Variants of a minibinder for an oyster AP complex sigma subunit

The starting design was a helical minibinder of 90 residues, and it could not be placed with any certainty on its target, the AP complex subunit sigma from Ostreidae. Every structure and every change in binding described here came from computation, not measurement.

The target sequence: MIHFLMIVSSAGKPRISRFFSHQTEQIKTQTAVINLCQRDGKKEGFVSYKDMTVVYKLYSSLYFLAGVSQDENELAVFELFQNLVETLNTYFGKVTEVDILFNMDRVYMIIDEMIIDGHIAETCSNRTLVPILLMDAAK

The starting binder: SEEDAERRREQVRNAKRSLREWIVGLDRMARRETDPEKRLDVLYAIFRMQRMLALFEANPDGYDGPGYLSAEERRRRFEAFADSWLRANP

A model of the two together, with the target as the first chain:
Amino acid sequence: MIHFLMIVSSAGKPRISRFFSHQTEQIKTQTAVINLCQRDGKKEGFVSYKDMTVVYKLYSSLYFLAGVSQDENELAVFELFQNLVETLNTYFGKVTEVDILFNMDRVYMIIDEMIIDGHIAETCSNRTLVPILLMDAAK
Amino acid sequence: SEEDAERRREQVRNAKRSLREWIVGLDRMARRETDPEKRLDVLYAIFRMQRMLALFEANPDGYDGPGYLSAEERRRRFEAFADSWLRANP
């Protein structure tokens, strides 16, 4: 199960935080996980946090983080990050931190198409974007 | 910092405004749509955006609160929303 997904600037500023399971101290979890990944200092990897594995990867200037159950397939999580970045790049052009900051609604909607109840549901960028493009056409 | 928190709250306010505007546009599209299947797709988009708006309202600092819904509960809530909407827009 994916318990949370985060998009974080290279400076450690959280830009997107989506929790899929109940966390009693979400802000504390966010701070701790970001600090652990920054101290690890690699472009990608794993760190332990409580009963979770935190998977992280740097794409340009943005870190993608996911807290997953110990039995989750970590390779599937890296594929999820790749698919999410590809989807964001398809929608925004080469996605930037500014795109995320000014389009939080679209970014959260994309994440919620890809991950349902903490499980990877959709991996195809074109199918993921169908409901988002419908919303844009309605404007 | 306090400046970062204030900027975050402004970004959340802007996201909420955008979602409300999208819901108005999607409602208009659903009223014009004559194909029942396409209309349900538009209604599902409205339902998704209303849920996202409620998420931002529950978390004014932009951090997502517990939003877990089972597939069954999500289906049940959508069906209730769609039925209510169709009764109001015969």

The p.Asp41Lys/p.Tyr63Trp variant was compared with the start, and its predicted binding was judged worse. It reversed a charge in the binder's second helix and enlarged an aromatic loop residue. With neither design reliably placed, no contacts could explain the result.

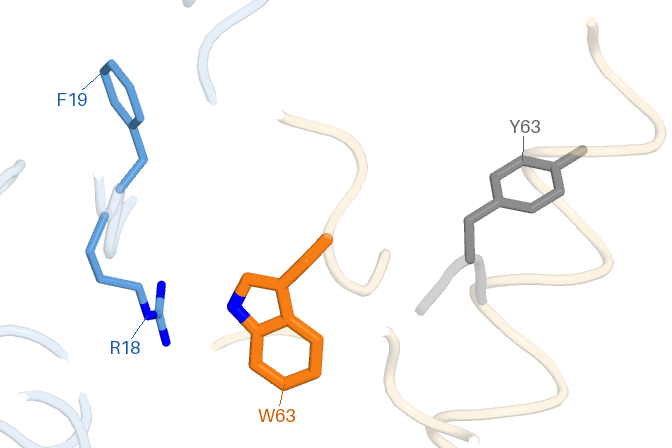
The p.Tyr63Trp site near target Arg18 and Phe19, with the old binder laid onto the new pose, the old side chain gray, the new orange and target residues blue. Dashes in these pictures mark polar contacts in a single prediction; the description keeps to bonds found in a majority of the models.

The modelled grip of p.Ala15Glu/p.Asp41Gln was looser than that of the start. The first helix gained an acid and the second lost one, but the binder's position remained uncertain.

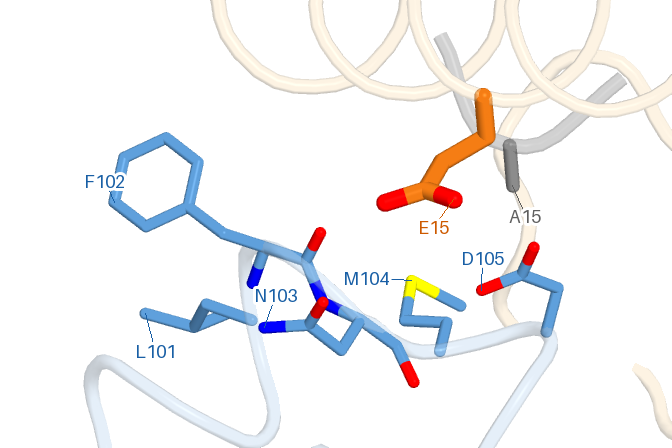
The p.Ala15Glu site beside target Leu101 through Asp105.

In the computational screen, p.Ala15Glu/p.Ser18Asn was predicted to weaken binding. Both mutations lay in the first helix, and again no dependable arrangement emerged. The start remained the working design.

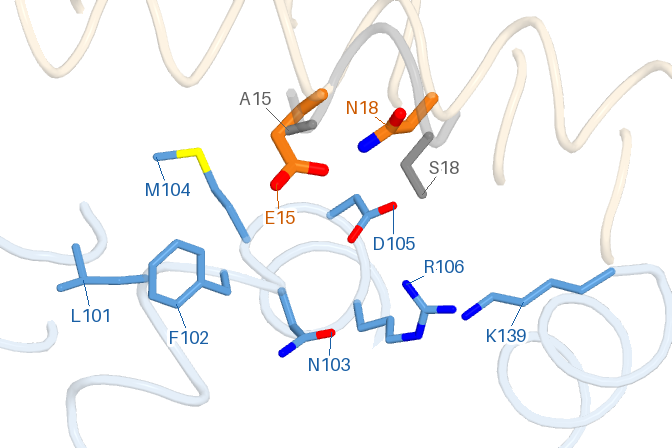
The p.Ala15Glu/p.Ser18Asn sites with target Leu101 through Arg106 and Lys139.

When introduced into this binder, p.Arg8Ile/p.Tyr68Gln improved predicted binding and gave the new working design. The binder now had a defined position. Ile8, in its first helix, grazed target Met104, while its loop residue Gln68 hydrogen-bonded to target Arg18 and rested against Asp117. Neither mutation could be credited alone.

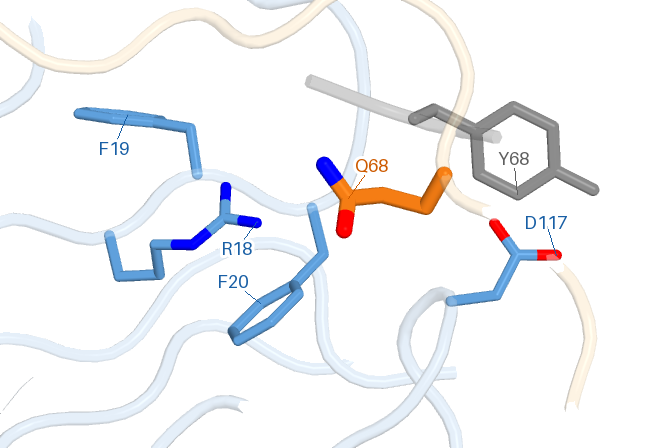
The p.Tyr68Gln site with target Arg18, Phe19, Phe20 and Asp117.

Set against that design, p.Gln11Met/p.Arg74Tyr was judged far worse in computed binding. Binder Gln11 had lain against target Met104. Arg74, in the binder's third helix, had formed a salt bridge with target Glu113, bonded to the Asp112 backbone and touched Ile116. With both replaced, the binder could no longer be placed reliably.

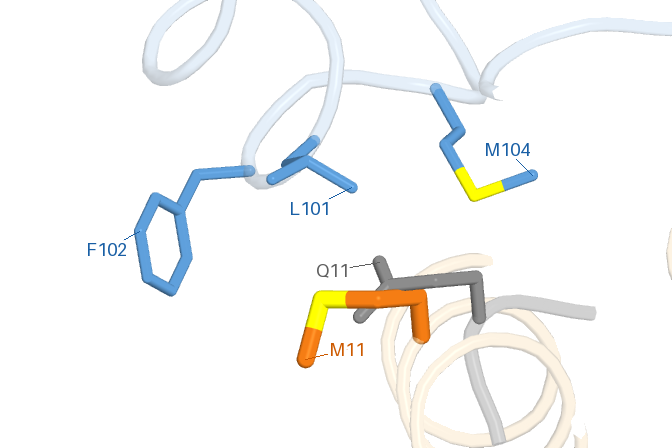
The p.Gln11Met site with target Leu101, Phe102 and Met104.

With p.Arg7Leu, the predicted grip was far tighter, and the mutation was kept. Arg7, in the binder's first helix, had held a positive charge near target Arg15. Leucine instead nestled against target Leu101, probably trading repulsion for hydrophobic contact. Binder Asp4 also gained a salt bridge with that arginine, and binder Gln11 reached target Leu101 and Phe102.

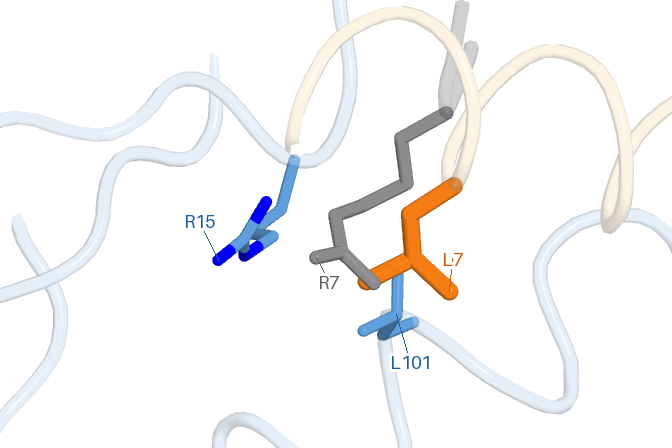
The p.Arg7Leu site with target Arg15 and Leu101.

The p.Ile8Leu/p.Arg48Lys pair was predicted to weaken binding. Binder position 8 left target Met104 and only brushed Pro14, Arg15 and Leu101. In the second helix, lysine preserved the salt bridge to target Glu113 but lost arginine's hydrogen bond to the Met109 backbone and its packing against Met109 and Asp112. Binder Tyr44 also lost its contacts. Arginine's broader head may have suited this site better.

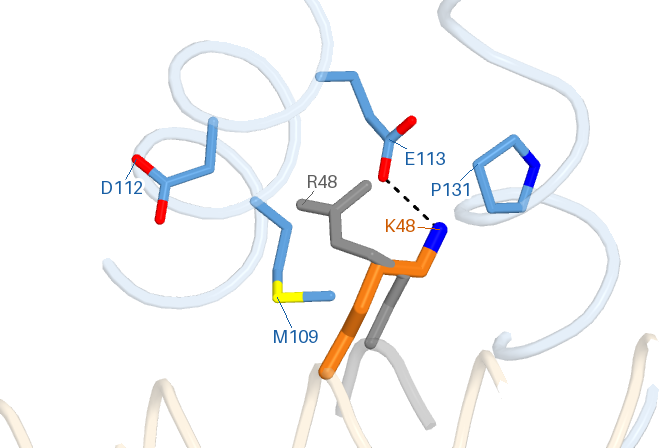
The p.Arg48Lys site with target Met109, Asp112, Glu113 and Pro131.

Introducing p.Tyr44Trp/p.Phe56Met into the second helix impaired modelled binding. Tyrosine had hydrogen-bonded to target Glu113 and leaned on Pro131, whereas tryptophan, lacking the hydroxyl, merely skimmed the proline. Phenylalanine had spanned target Met104, Asp105 and Tyr108, but methionine reached only the last. Either loss could have mattered.

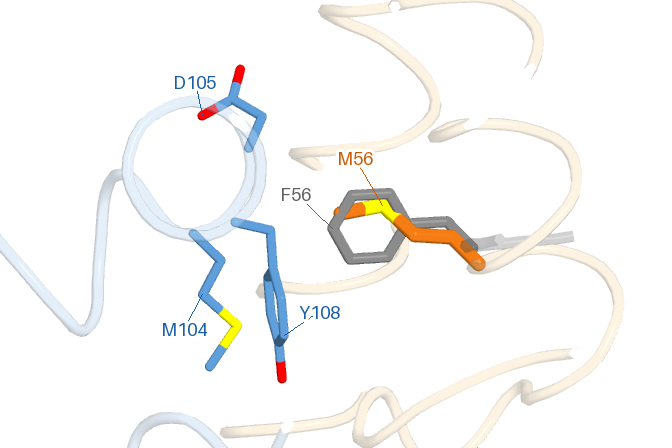
The p.Phe56Met site with target Met104, Asp105 and Tyr108.

Compared with the working design, p.Glu21Tyr was judged about equivalent in predicted binding and was not retained. This first-helix position lost its salt bridge to target Lys139, and tyrosine found no lasting partner. Perhaps the bridge contributed little, or a new hydrogen bond from binder Ser18 to target Asp105 compensated.

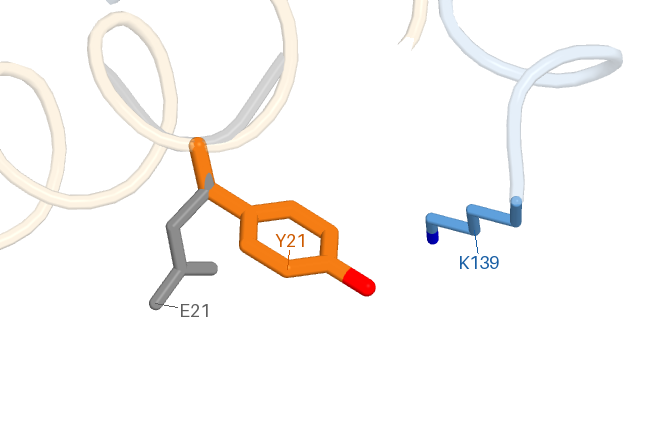
The p.Glu21Tyr site with target Lys139.

The computed hold of p.Val12Asn/p.Gly65Gln was looser than before. Binder position 12 stayed at the fringe of target Met104. In the loop, glycine had hardly met target Arg18, while glutamine hydrogen-bonded to it and to Ser17, Gln26 and Tyr108. Those gains did not explain the outcome, although binder Asp64 lost a side-chain hydrogen bond and binder Arg74 its salt bridge.

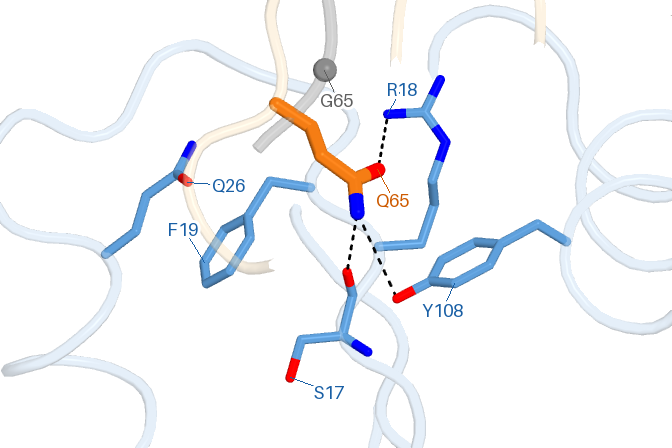
The p.Gly65Gln site with target Ser17, Arg18, Gln26 and Tyr108.

In the screen, p.Gln11Asn was predicted to weaken binding greatly. Glutamine had stretched from the first helix across target Leu101, Phe102 and Met104. Asparagine, one carbon shorter, bonded to the Leu101 backbone but packed against Met104 alone, and binder Asp64 let go of target Gln26. The new hydrogen bond apparently could not replace glutamine's fit.

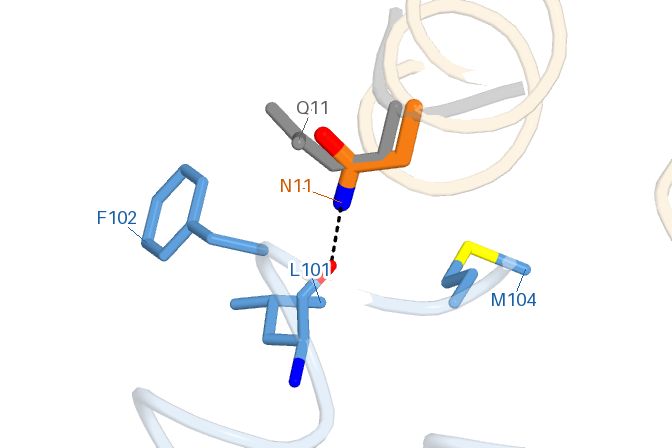
The p.Gln11Asn site with target Leu101, Phe102 and Met104.

Placed in the binder's loop, p.Asp64Ile improved predicted binding and was carried forward. Aspartate had hydrogen-bonded to target Gln26. Isoleucine lay against target Arg18 and Tyr108, while its backbone bonded to Arg18 and to the backbones of Ser17 and Phe19. Beta-branched residues favor extended conformations, which may have helped the loop pair with this target strand.

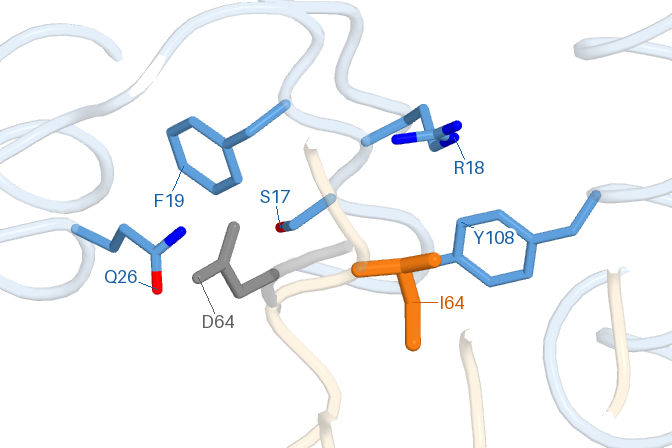
The p.Asp64Ile site with target Ser17 through Phe19, Gln26 and Tyr108.

The p.Lys38Glu/p.Gln68Asn variant was weighed against this new working design, judged about equal in computed binding and set aside. Position 38, in the binder's second helix, had no stable contact with either charge. In the loop, glutamine had hydrogen-bonded to target Asp112 and the Ile115 and Asp117 backbones. Asparagine bonded to target Arg18, Asp117 and the Phe20 backbone, seemingly a fair exchange.

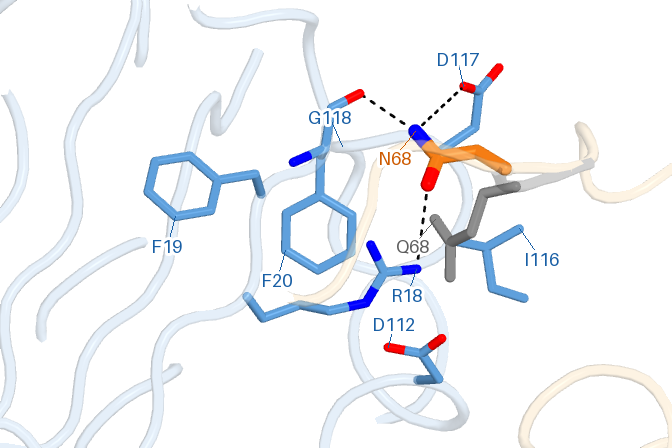
The p.Gln68Asn site with target Arg18, Phe20, Asp112, Ile116 and Asp117.

The expected grip of p.Val12Tyr/p.Ala71Trp was about as tight as before, so the working design stood. Both original residues had made only glancing contact. Tyrosine, in the first helix, engaged target Met104 and hydrogen-bonded to Tyr108, and tryptophan, in the third, pressed on target Ile116. Binder Arg48 and Phe56 lost some packing, however, possibly cancelling the gains.

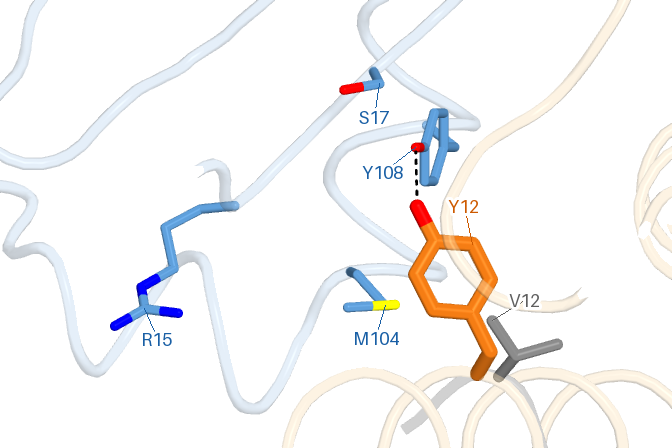
The p.Val12Tyr site with target Arg15, Ser17, Met104 and Tyr108.

The screen predicted that p.Gln11Phe/p.Ala45Trp would weaken binding. Phenylalanine kept glutamine's partners, and tryptophan, in the second helix, reached beyond target Pro131 to Glu113 and Leu134. Yet binder Leu7 and Val42 lost their packing, and binder Tyr44 its hydrogen bond. The bulky rings may have crowded their neighbors.

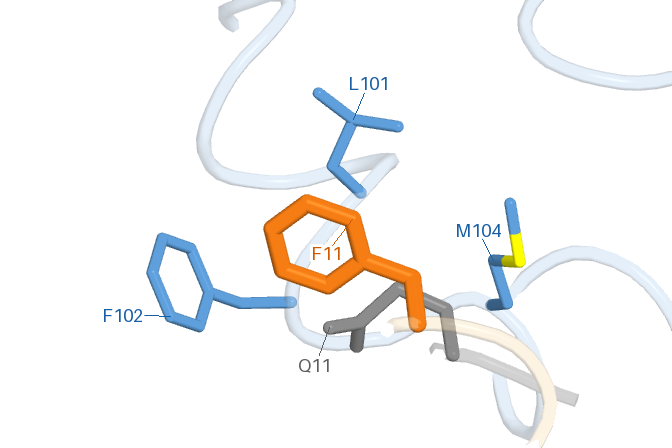
The p.Gln11Phe site with target Leu101, Phe102 and Met104.

Added to the working design, p.Trp22Gly/p.Tyr63Gln improved modelled binding and was adopted. In the first helix, tryptophan had covered target Asp105, Arg106, Met135 and Lys139, while glycine scarcely reached Met135. Binder Ser18 gained hydrogen bonds to target Asp105 and Arg106, perhaps using the vacated space. In the loop, glutamine kept tyrosine's packing against target Phe19, Gln26 and Ile27 and now hydrogen-bonded to Gln30. The two contributions could not be separated.

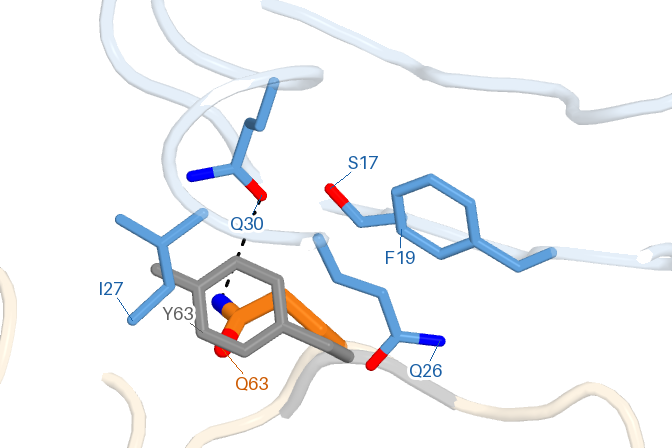
The p.Tyr63Gln site with target Phe19, Gln26, Ile27 and Gln30.

That design, p.Arg7Leu/p.Arg8Ile/p.Trp22Gly/p.Tyr63Gln/p.Asp64Ile/p.Tyr68Gln, was the best overall, with a confidently modelled interface and far better predicted binding than the start.

Its sequence: SEEDAELIREQVRNAKRSLREGIVGLDRMARRETDPEKRLDVLYAIFRMQRMLALFEANPDGQIGPGQLSAEERRRRFEAFADSWLRANP

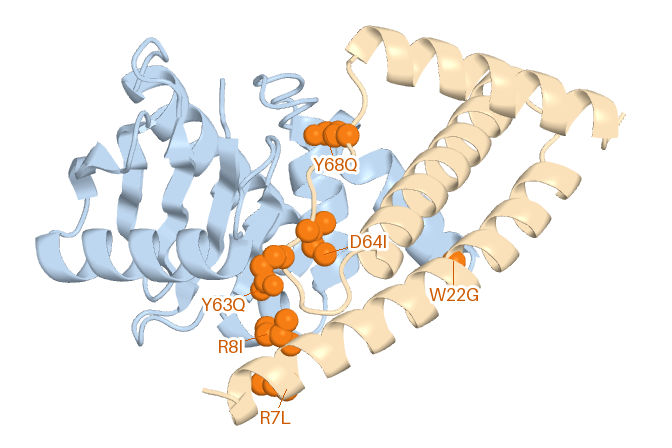
The whole final complex, with the target pale blue, the binder pale orange and side chains that differ from the start as orange spheres.

Along the binder's first helix, the predictions favored hydrophobic Leu7 against target Leu101 and glutamine at position 11, with acidic Asp4 facing target Arg15. In the loop, they favored isoleucine at 64, its backbone paired with the target strand, and designs with amide side chains at 63 and 68. Binder Tyr44, Arg48 and Arg74 offered a hydroxyl and positive charges to the target's acidic patch at Asp112 and Glu113, while binder Leu26, Met49, Met52 and Phe56 supplied nonpolar packing against the target's helices.

The predictions most clearly disfavored arginine at binder position 7, near target Arg15, and a shortened side chain at position 11. More tentatively, since these mutations came in pairs, they argued against replacing binder Tyr44, Arg48, Phe56, Gly65 or Arg74, adding bulk at 11 or 45, or putting an acid at 15, which in the best design faced target Asp105. Extra contacts alone did not ensure better predicted binding.